# Side-chain swaps in a minibinder against a cupin protein

A leucine on one of the target's loops is the landmark of this site, with side chains from the binder's second helix gathered around it. The target is an (S)-ureidoglycine aminohydrolase cupin domain-containing protein from Alphaproteobacteria, and the 65-residue binder meets it with two helices and a tail loop. All structures and outcomes here are computed, and none is measured.

Target sequence: MSNLRVIRLSPDGDDVQGLSDWEDIPARRVLAGKEAKVRRHKFFVGDRSGGQVRVGVSEATAYSEKIDSYPKDEFMHVIEGSVTIIHDDGREETFVAGDSFFMPSGFNGVWKQTETIKKYFMVFDESVGG

Starting binder: GKLTEKEERQMRLFEYVLQSLRNDLEGSMSPEELEAELAEYARNFAALVEASDKGLMAADADNIH

Structure prediction before any mutation:
Amino acid sequence: MSNLRVIRLSPDGDDVQGLSDWEDIPARRVLAGKEAKVRRHKFFVGDRSGGQVRVGVSEATAYSEKIDSYPKDEFMHVIEGSVTIIHDDGREETFVAGDSFFMPSGFNGVWKQTETIKKYFMVFDESVGG
Amino acid sequence: GKLTEKEERQMRLFEYVLQSLRNDLEGSMSPEELEAELAEYARNFAALVEASDKGLMAADADNIH
């Protein structure tokens, strides 16, 4: 039986290792943005019936991505920077440091970043762990 | 010719995002750089639509957002 404890989240990632090395965001996902990169730390990864829960912090450099039927339910809290969500009808909403938002599975739209974002995330992902 | 409802939505989204990118970038780079960025956006959008139509879109392997 695991010895579970409440996990303190930190914008700096792991207490010792920090955030991961920068990884390229696959070119096939990029609508706009040169050398788009991401790094993260996962504080928690838990298998559940029907999917996997992940909790972490991530940082991504400026880029835009077209989202077709988002495959995860994702809560996000912006620590630094910003992102704009563009809906299929053209409505835009920008989330800045201190804001939280939730992207439900099945969402269609565009993720537009004009600056680096750092954010906490919690994801439920049905494509993994089930 | 006729466009499907899906194609019309994609064209409108293309135009919304194009204008949004232009608005954001116009003051931060030369006109030549801006046109190059928007041309690349247009190519990437078309490529993503084509991949989606062919069923070639992969699920995310890990968190990017």
């Amino acid at each position: 039986m695991s010895n579970l404890r409440v996990i303190r989240l930190s914008p700096d990632g792991d207490d010792v290792q920090g955030l991961s090395d920068w990884e390229d965001i696959p070119a096939r996902r990029v609508l706009a943005g040169k050398e788009a990169k991401v790094r993260r730390h996962k504080f928690f990864v838990g298998d559940r019936s029907g999917g996997q829960v992940r909790v972490g912090v991530s940082e991504a450099t400026a880029y835009s991505e077209k989202i077709d039927s988002y495959p995860k339910d994702e809560f996000m809290h912006v620590i630094e920077g910003s992102v704009t969500i563009i809906h299929d009808d053209g409505r835009e909403e920008t989330f800045v440091a201190g804001d939280s938002f939730f992207m439900p599975s099945g969402f269609n739209g565009v993720w537009k970043q004009t600056e680096t974002i750092k954010k906490y995330f919690m994801v439920f992902d049905e494509s993994v762990g089930g | 010719g006729k466009l499907t409802e899906k194609e019309e939505r994609q064209m409108r989204l293309f135009e919304y995002v194009l204008q949004s990118l232009r608005n954001d970038l116009e003051g931060s780079m030369s006109p030549e750089e801006l046109e190059a960025e928007l041309a690349e956006y247009a190519r990437n959008f078309a490529a993503l639509v084509e991949a989606s139509d062919k069923g070639l879109m992969a699920a995310d392997a890990d968190n990017i957002h």

Each candidate is compared with the parent sequence, meaning the best design so far, and only swaps that improve on it carry forward.

## H65Q

The binder's last residue, His65, hydrogen-bonds to target Tyr63, Glu65 and Tyr70. Per the model, H65Q probably leaves affinity about the same. Gln65 instead meets target Arg54 and Phe121, while binder Ile64 takes over packing on target Tyr70 and Trp111. The tail seems able to compensate by rearranging.

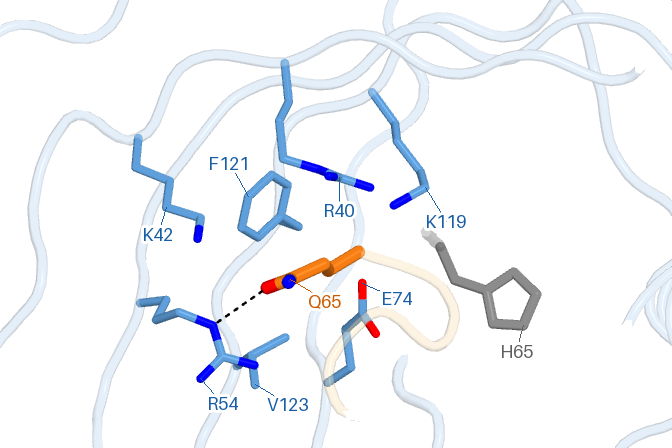
H65Q near target Arg54 and Phe121, with the old side chain gray, the new one orange and target residues blue. Dashes in these pictures mark polar contacts in a single prediction; some don't hold up in repeat predictions, and the text doesn't count them.

## F45Y

Binder Phe45, in helix 2, rests against target Leu31 and Lys66. If F45Y goes ahead, the parent sequence is predicted to be outperformed, so the swap is kept. Tyr45 has the same partners. Its hydroxyl may suit the polar surroundings of the lysine, though no new hydrogen bond explains the gain.

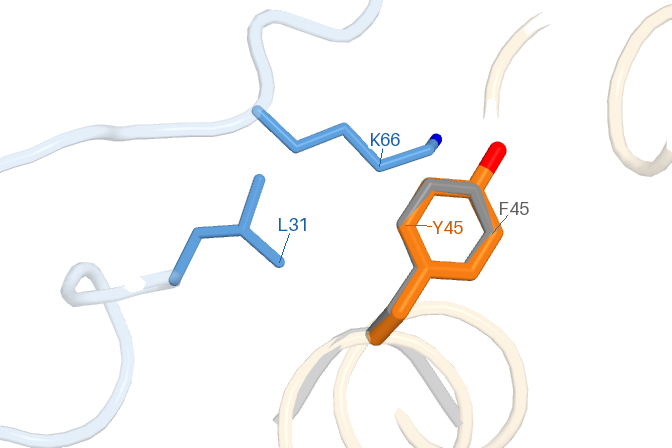
F45Y beside target Leu31 and Lys66.

## Y41F

One turn earlier, binder Tyr41 also leans on target Leu31. Y41F is likely a setback for predicted binding. Phe41 still touches that leucine, so the contacts do not explain the cost of losing the hydroxyl.

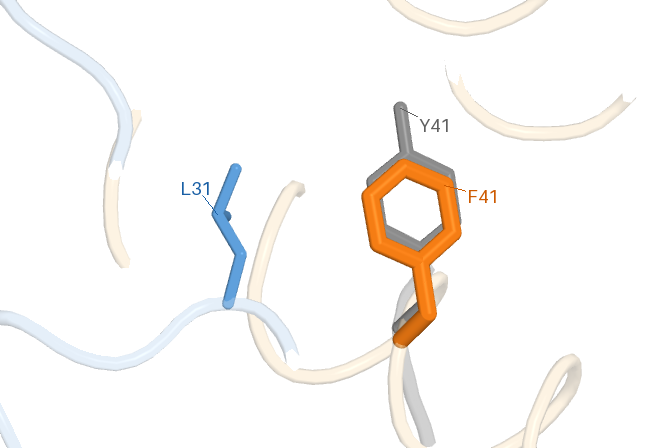
Y41F beside target Leu31.

## A58D

Ala58, in the binder's tail, only grazes target Arg28. There is reason to expect that A58D makes binding neither stronger nor weaker. Asp58 also stays at the fringe of the arginine, apparently too loosely placed for a salt bridge.

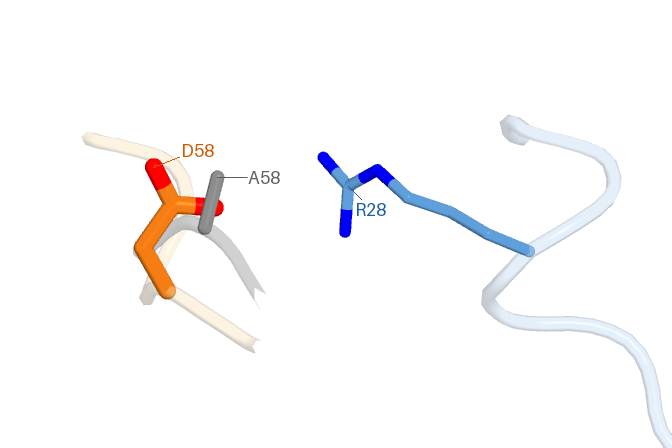
A58D near target Arg28.

## L48A

Binder Leu48, in helix 2, is another neighbor of target Leu31. If L48A is applied, binding is predicted to go up, and the swap carries forward. Ala48 settles against target Lys66, and binder Ser52 reaches target Asp68. A smaller side chain may let this end of the helix sit closer.

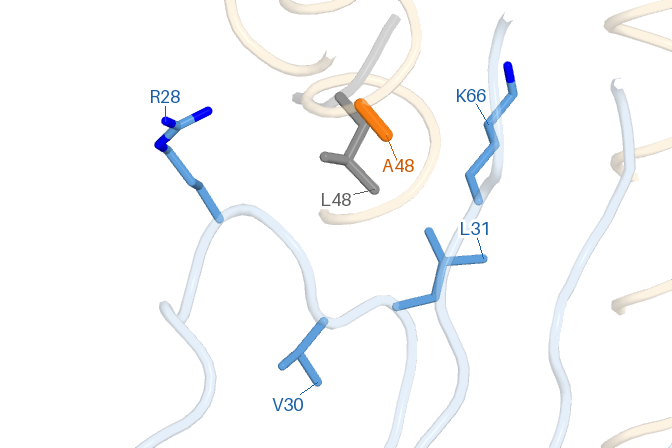
L48A with target Leu31 and Lys66.

## V17I

Binder Val17, in helix 1, sits against target Ile86 and Val110. Per the model, V17I probably lowers affinity sharply. Ile17 keeps both partners, but binder Ser20 loses its hydrogen bond to target Glu92 and binder Tyr16 shifts its contacts. The extra carbon may push the helix out of position.

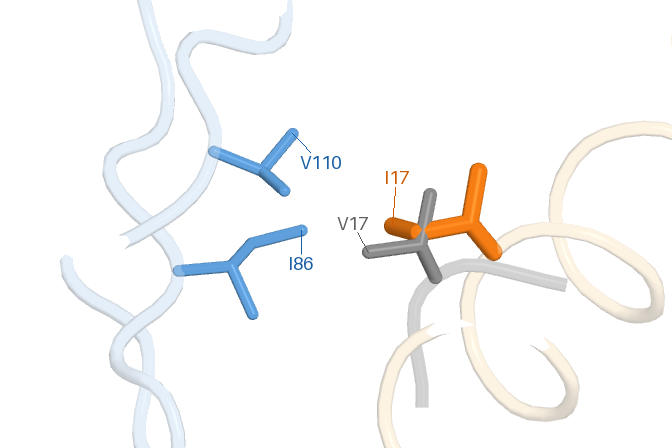
V17I with target Ile86 and Val110.

## L21F

Further along helix 1, binder Leu21 touches target Ala32 and Lys112. If L21F goes ahead, the parent sequence is expected to remain the better binder. The ring adds target Ser64, but binder Tyr41 leaves target Leu31, suggesting that bulk here disturbs the neighboring helix.

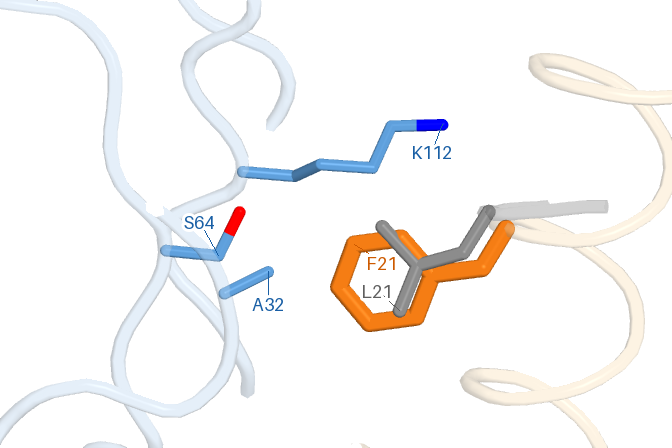
L21F among target Ala32, Ser64 and Lys112.

## N63L

In the parent sequence, tail residue Asn63 hydrogen-bonds to target Arg29. N63L is likely a wash for predicted binding. Leu63 lies along the same arginine and bonds to it through the backbone, plausibly an even trade.

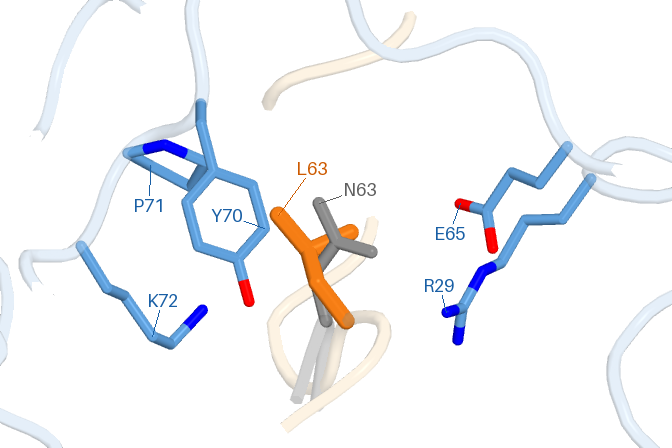
N63L near target Arg29 and Tyr70.

## L13F

Binder Leu13, in helix 1, lies over target Gly109 and Val110. There is reason to expect that L13F makes binding much weaker. Phe13 spreads onto target Ile86, His87 and Asp88, yet binder Gln10 lets go of target Lys66 and binder Tyr45 leaves target Leu31. The ring may gain its contacts by wedging the partners apart.

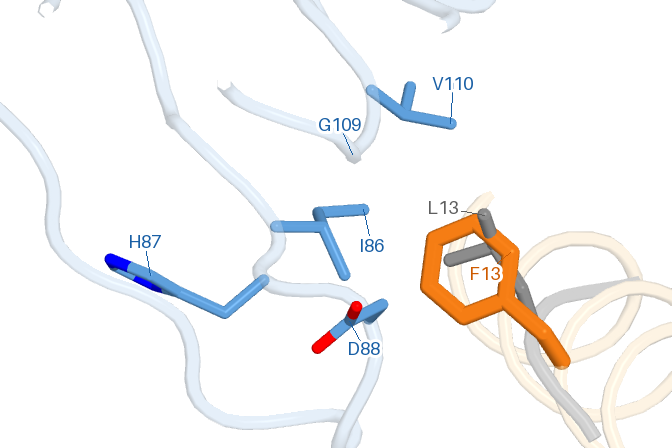
L13F among target Ile86, His87, Asp88, Gly109 and Val110.

## Q10D and L21V

In helix 1, binder Gln10 hydrogen-bonds to target Lys66, while binder Leu21 touches target Ala32 and Lys112. If Q10D and L21V are applied together, predicted binding goes up, and both are kept. Asp10 forms a salt bridge with target Lys66 despite the like charge of target Asp68 nearby, and Val21 only brushes target Lys112. Charge pairing, reduced bulk or both could be responsible.

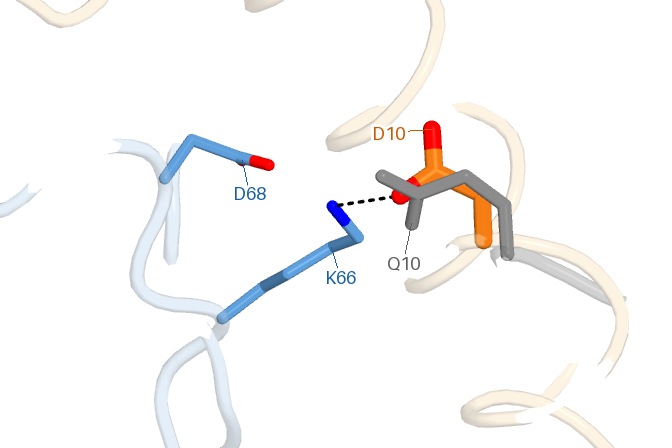
Q10D beside target Lys66 and Asp68.

## V17S

Binder Val17 now rests on target Val110 alone. Per the model, V17S probably boosts affinity, and it joins the parent sequence. Ser17 keeps that contact without gaining a hydrogen bond to the target. Given how isoleucine fares, limited room is the likeliest explanation.

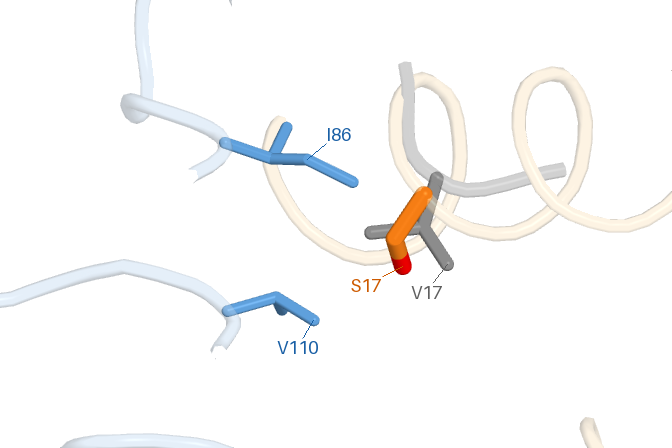
V17S with target Ile86 and Val110.

## A59E and N63L

In the binder's tail, Ala59 has no lasting partner, while Asn63 now bonds to target Arg40 and Arg54 and touches target Phe121 and Val123. If A59E and N63L go ahead, the parent sequence is predicted to be roughly matched. Glu59 pairs with target Arg28. Leu63 keeps the backbone bond to target Arg40 but moves to target Glu23 and Val38, so gains and losses may cancel.

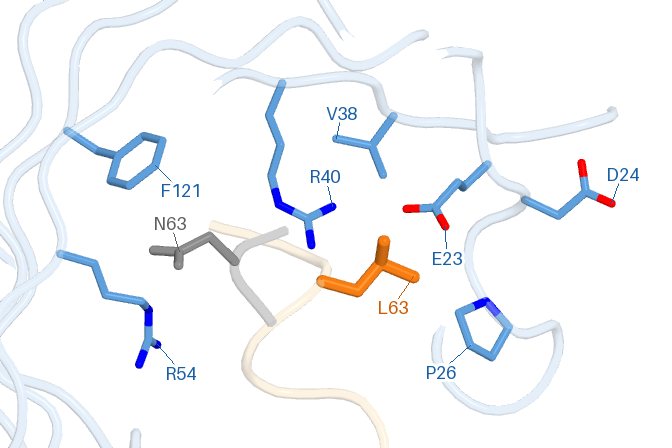
N63L among target Glu23, Val38, Arg40 and Arg54.

## D24P

Binder Asp24, in helix 1, forms a salt bridge with target Lys112. D24P is likely a severe setback for predicted binding. The candidate cannot be placed reliably on the target, so its contacts are unknown. Proline removes the charge and lacks the backbone NH that a helix uses, and either could matter.

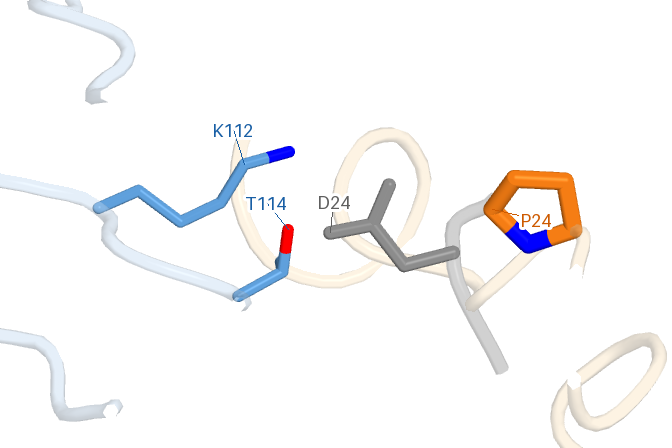
D24P laid onto the parent sequence's pose, near target Lys112 and Thr114.

## N44I and D60L

Binder Asn44, in helix 2, hydrogen-bonds to the backbone of target Leu31, and tail residue Asp60 pairs with target Arg28 and Arg29. There is reason to expect that N44I with D60L makes binding weaker. Both new side chains preserve the packing, but neither can make those polar bonds. That probably explains the loss, though each swap's share is unknown.

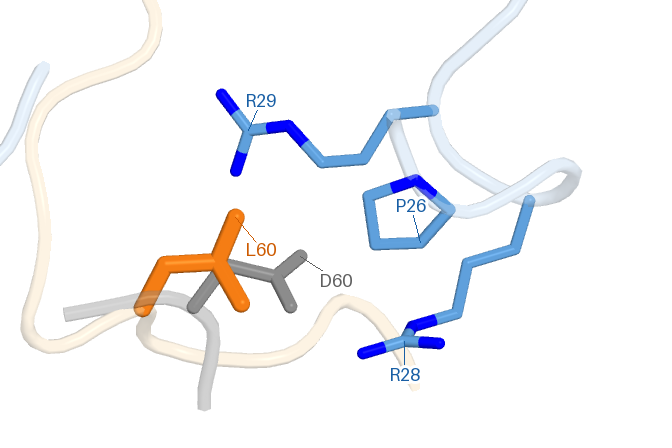
D60L with target Pro26, Arg28 and Arg29.

## Y41L

Binder Tyr41 still rests on target Leu31. If Y41L is applied, binding is predicted to go down. Leu41 holds that contact, while binder Ser17 slips off target Val110. Since phenylalanine also falls short, hydrophobic contact alone seems insufficient here.

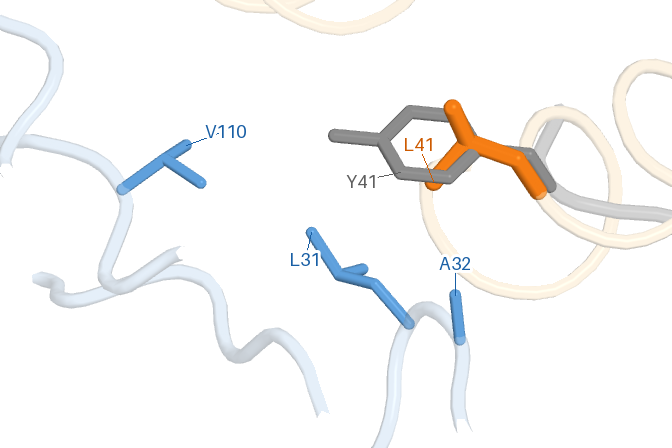
Y41L near target Leu31, Ala32 and Val110.

## E37V

Binder Glu37, in helix 2, pairs with target Lys34 in the starting design but has no consistent partner now. Per the model, E37V probably does little to affinity. Val37 finds no partner either, so the position appears peripheral.

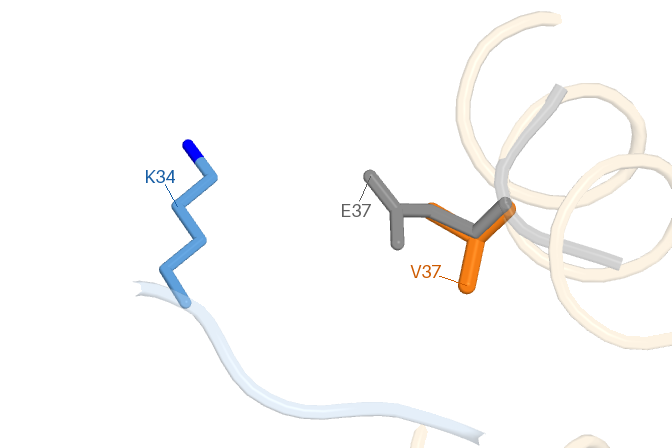
E37V near target Lys34.

## R9Q

Binder Arg9, in helix 1, lies against target Asp88 and Asn108. If R9Q goes ahead, the candidate is expected to bind about as well as the parent sequence. Gln9 keeps both contacts and hydrogen-bonds to the aspartate, perhaps offsetting the lost charge.

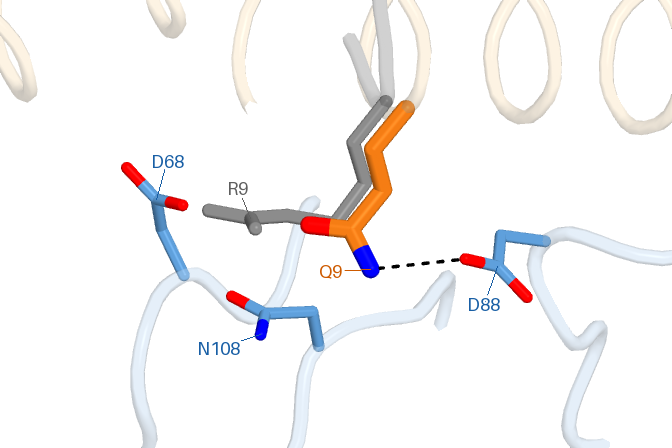
R9Q with target Asp88 and Asn108.

## H65D

At the tail's tip, binder His65 still bonds to target Tyr63, Glu65 and Tyr70. H65D is likely a wash in the prediction. Asp65 relocates to pair with target Arg54 and Lys72, close to the like charge of target Glu74. Binder Asp60 and Asp62 lose salt bridges, which may cancel the gain.

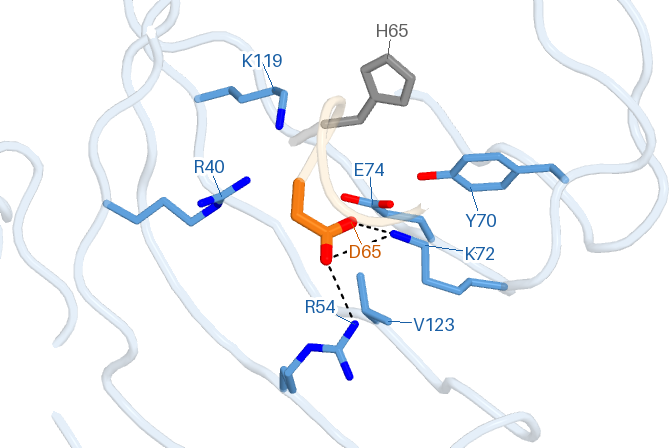
H65D among target Arg54, Tyr70, Lys72 and Glu74.

## L13I

Binder Leu13 now touches target His87, Asp88 and Gly109. There is reason to expect that L13I leaves binding about level. Ile13 trades target His87 for Asn108. Unlike phenylalanine, it adds no volume, which probably explains the tolerance.

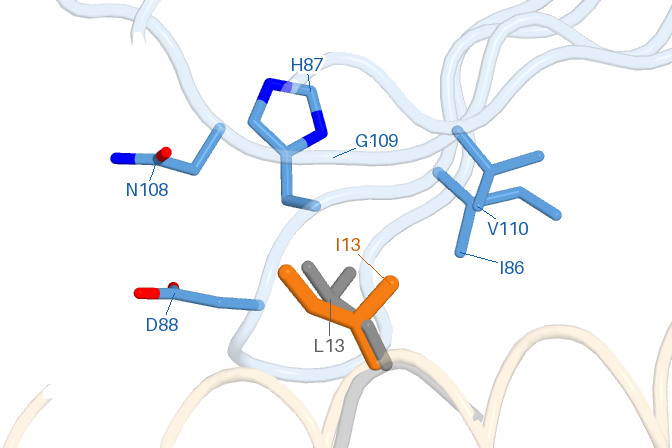
L13I among target His87, Asp88, Asn108 and Gly109.

## The final design

The best design carries Q10D, V17S, L21V, F45Y and L48A. It is predicted to bind far better than the start, and its interface is modelled with confidence.

Final binder: GKLTEKEERDMRLFEYSLQSVRNDLEGSMSPEELEAELAEYARNYAAAVEASDKGLMAADADNIH

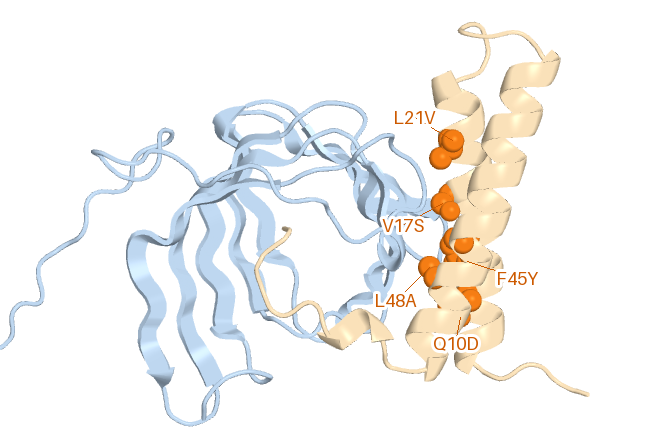
The final complex, with the target pale blue, the binder pale orange and side chains that differ from the start as orange spheres.

## What this target wants

Along helix 1, the predictions favor modest bulk: leucine or isoleucine at binder position 13 and a small serine at 17, facing target Val110. Aspartate at 10, opposite target Lys66, and valine at 21 are favored as a pair. Binder Asp24 supplies the charge opposite target Lys112.

On helix 2, they favor tyrosines at 41 and 45 around target Leu31, with alanine at 48. Binder Asn44, bonded to that leucine's backbone, and Asp60, facing target Arg28 and Arg29, are best left polar, though they are only tested together. Binder positions 9, 37, 58, 59, 63 and 65 tolerate the swaps tried.

The predictions argue against phenylalanine at 21 and against replacing binder Tyr41 with a purely hydrophobic residue. They argue most strongly against phenylalanine at 13, isoleucine at 17 and proline at 24.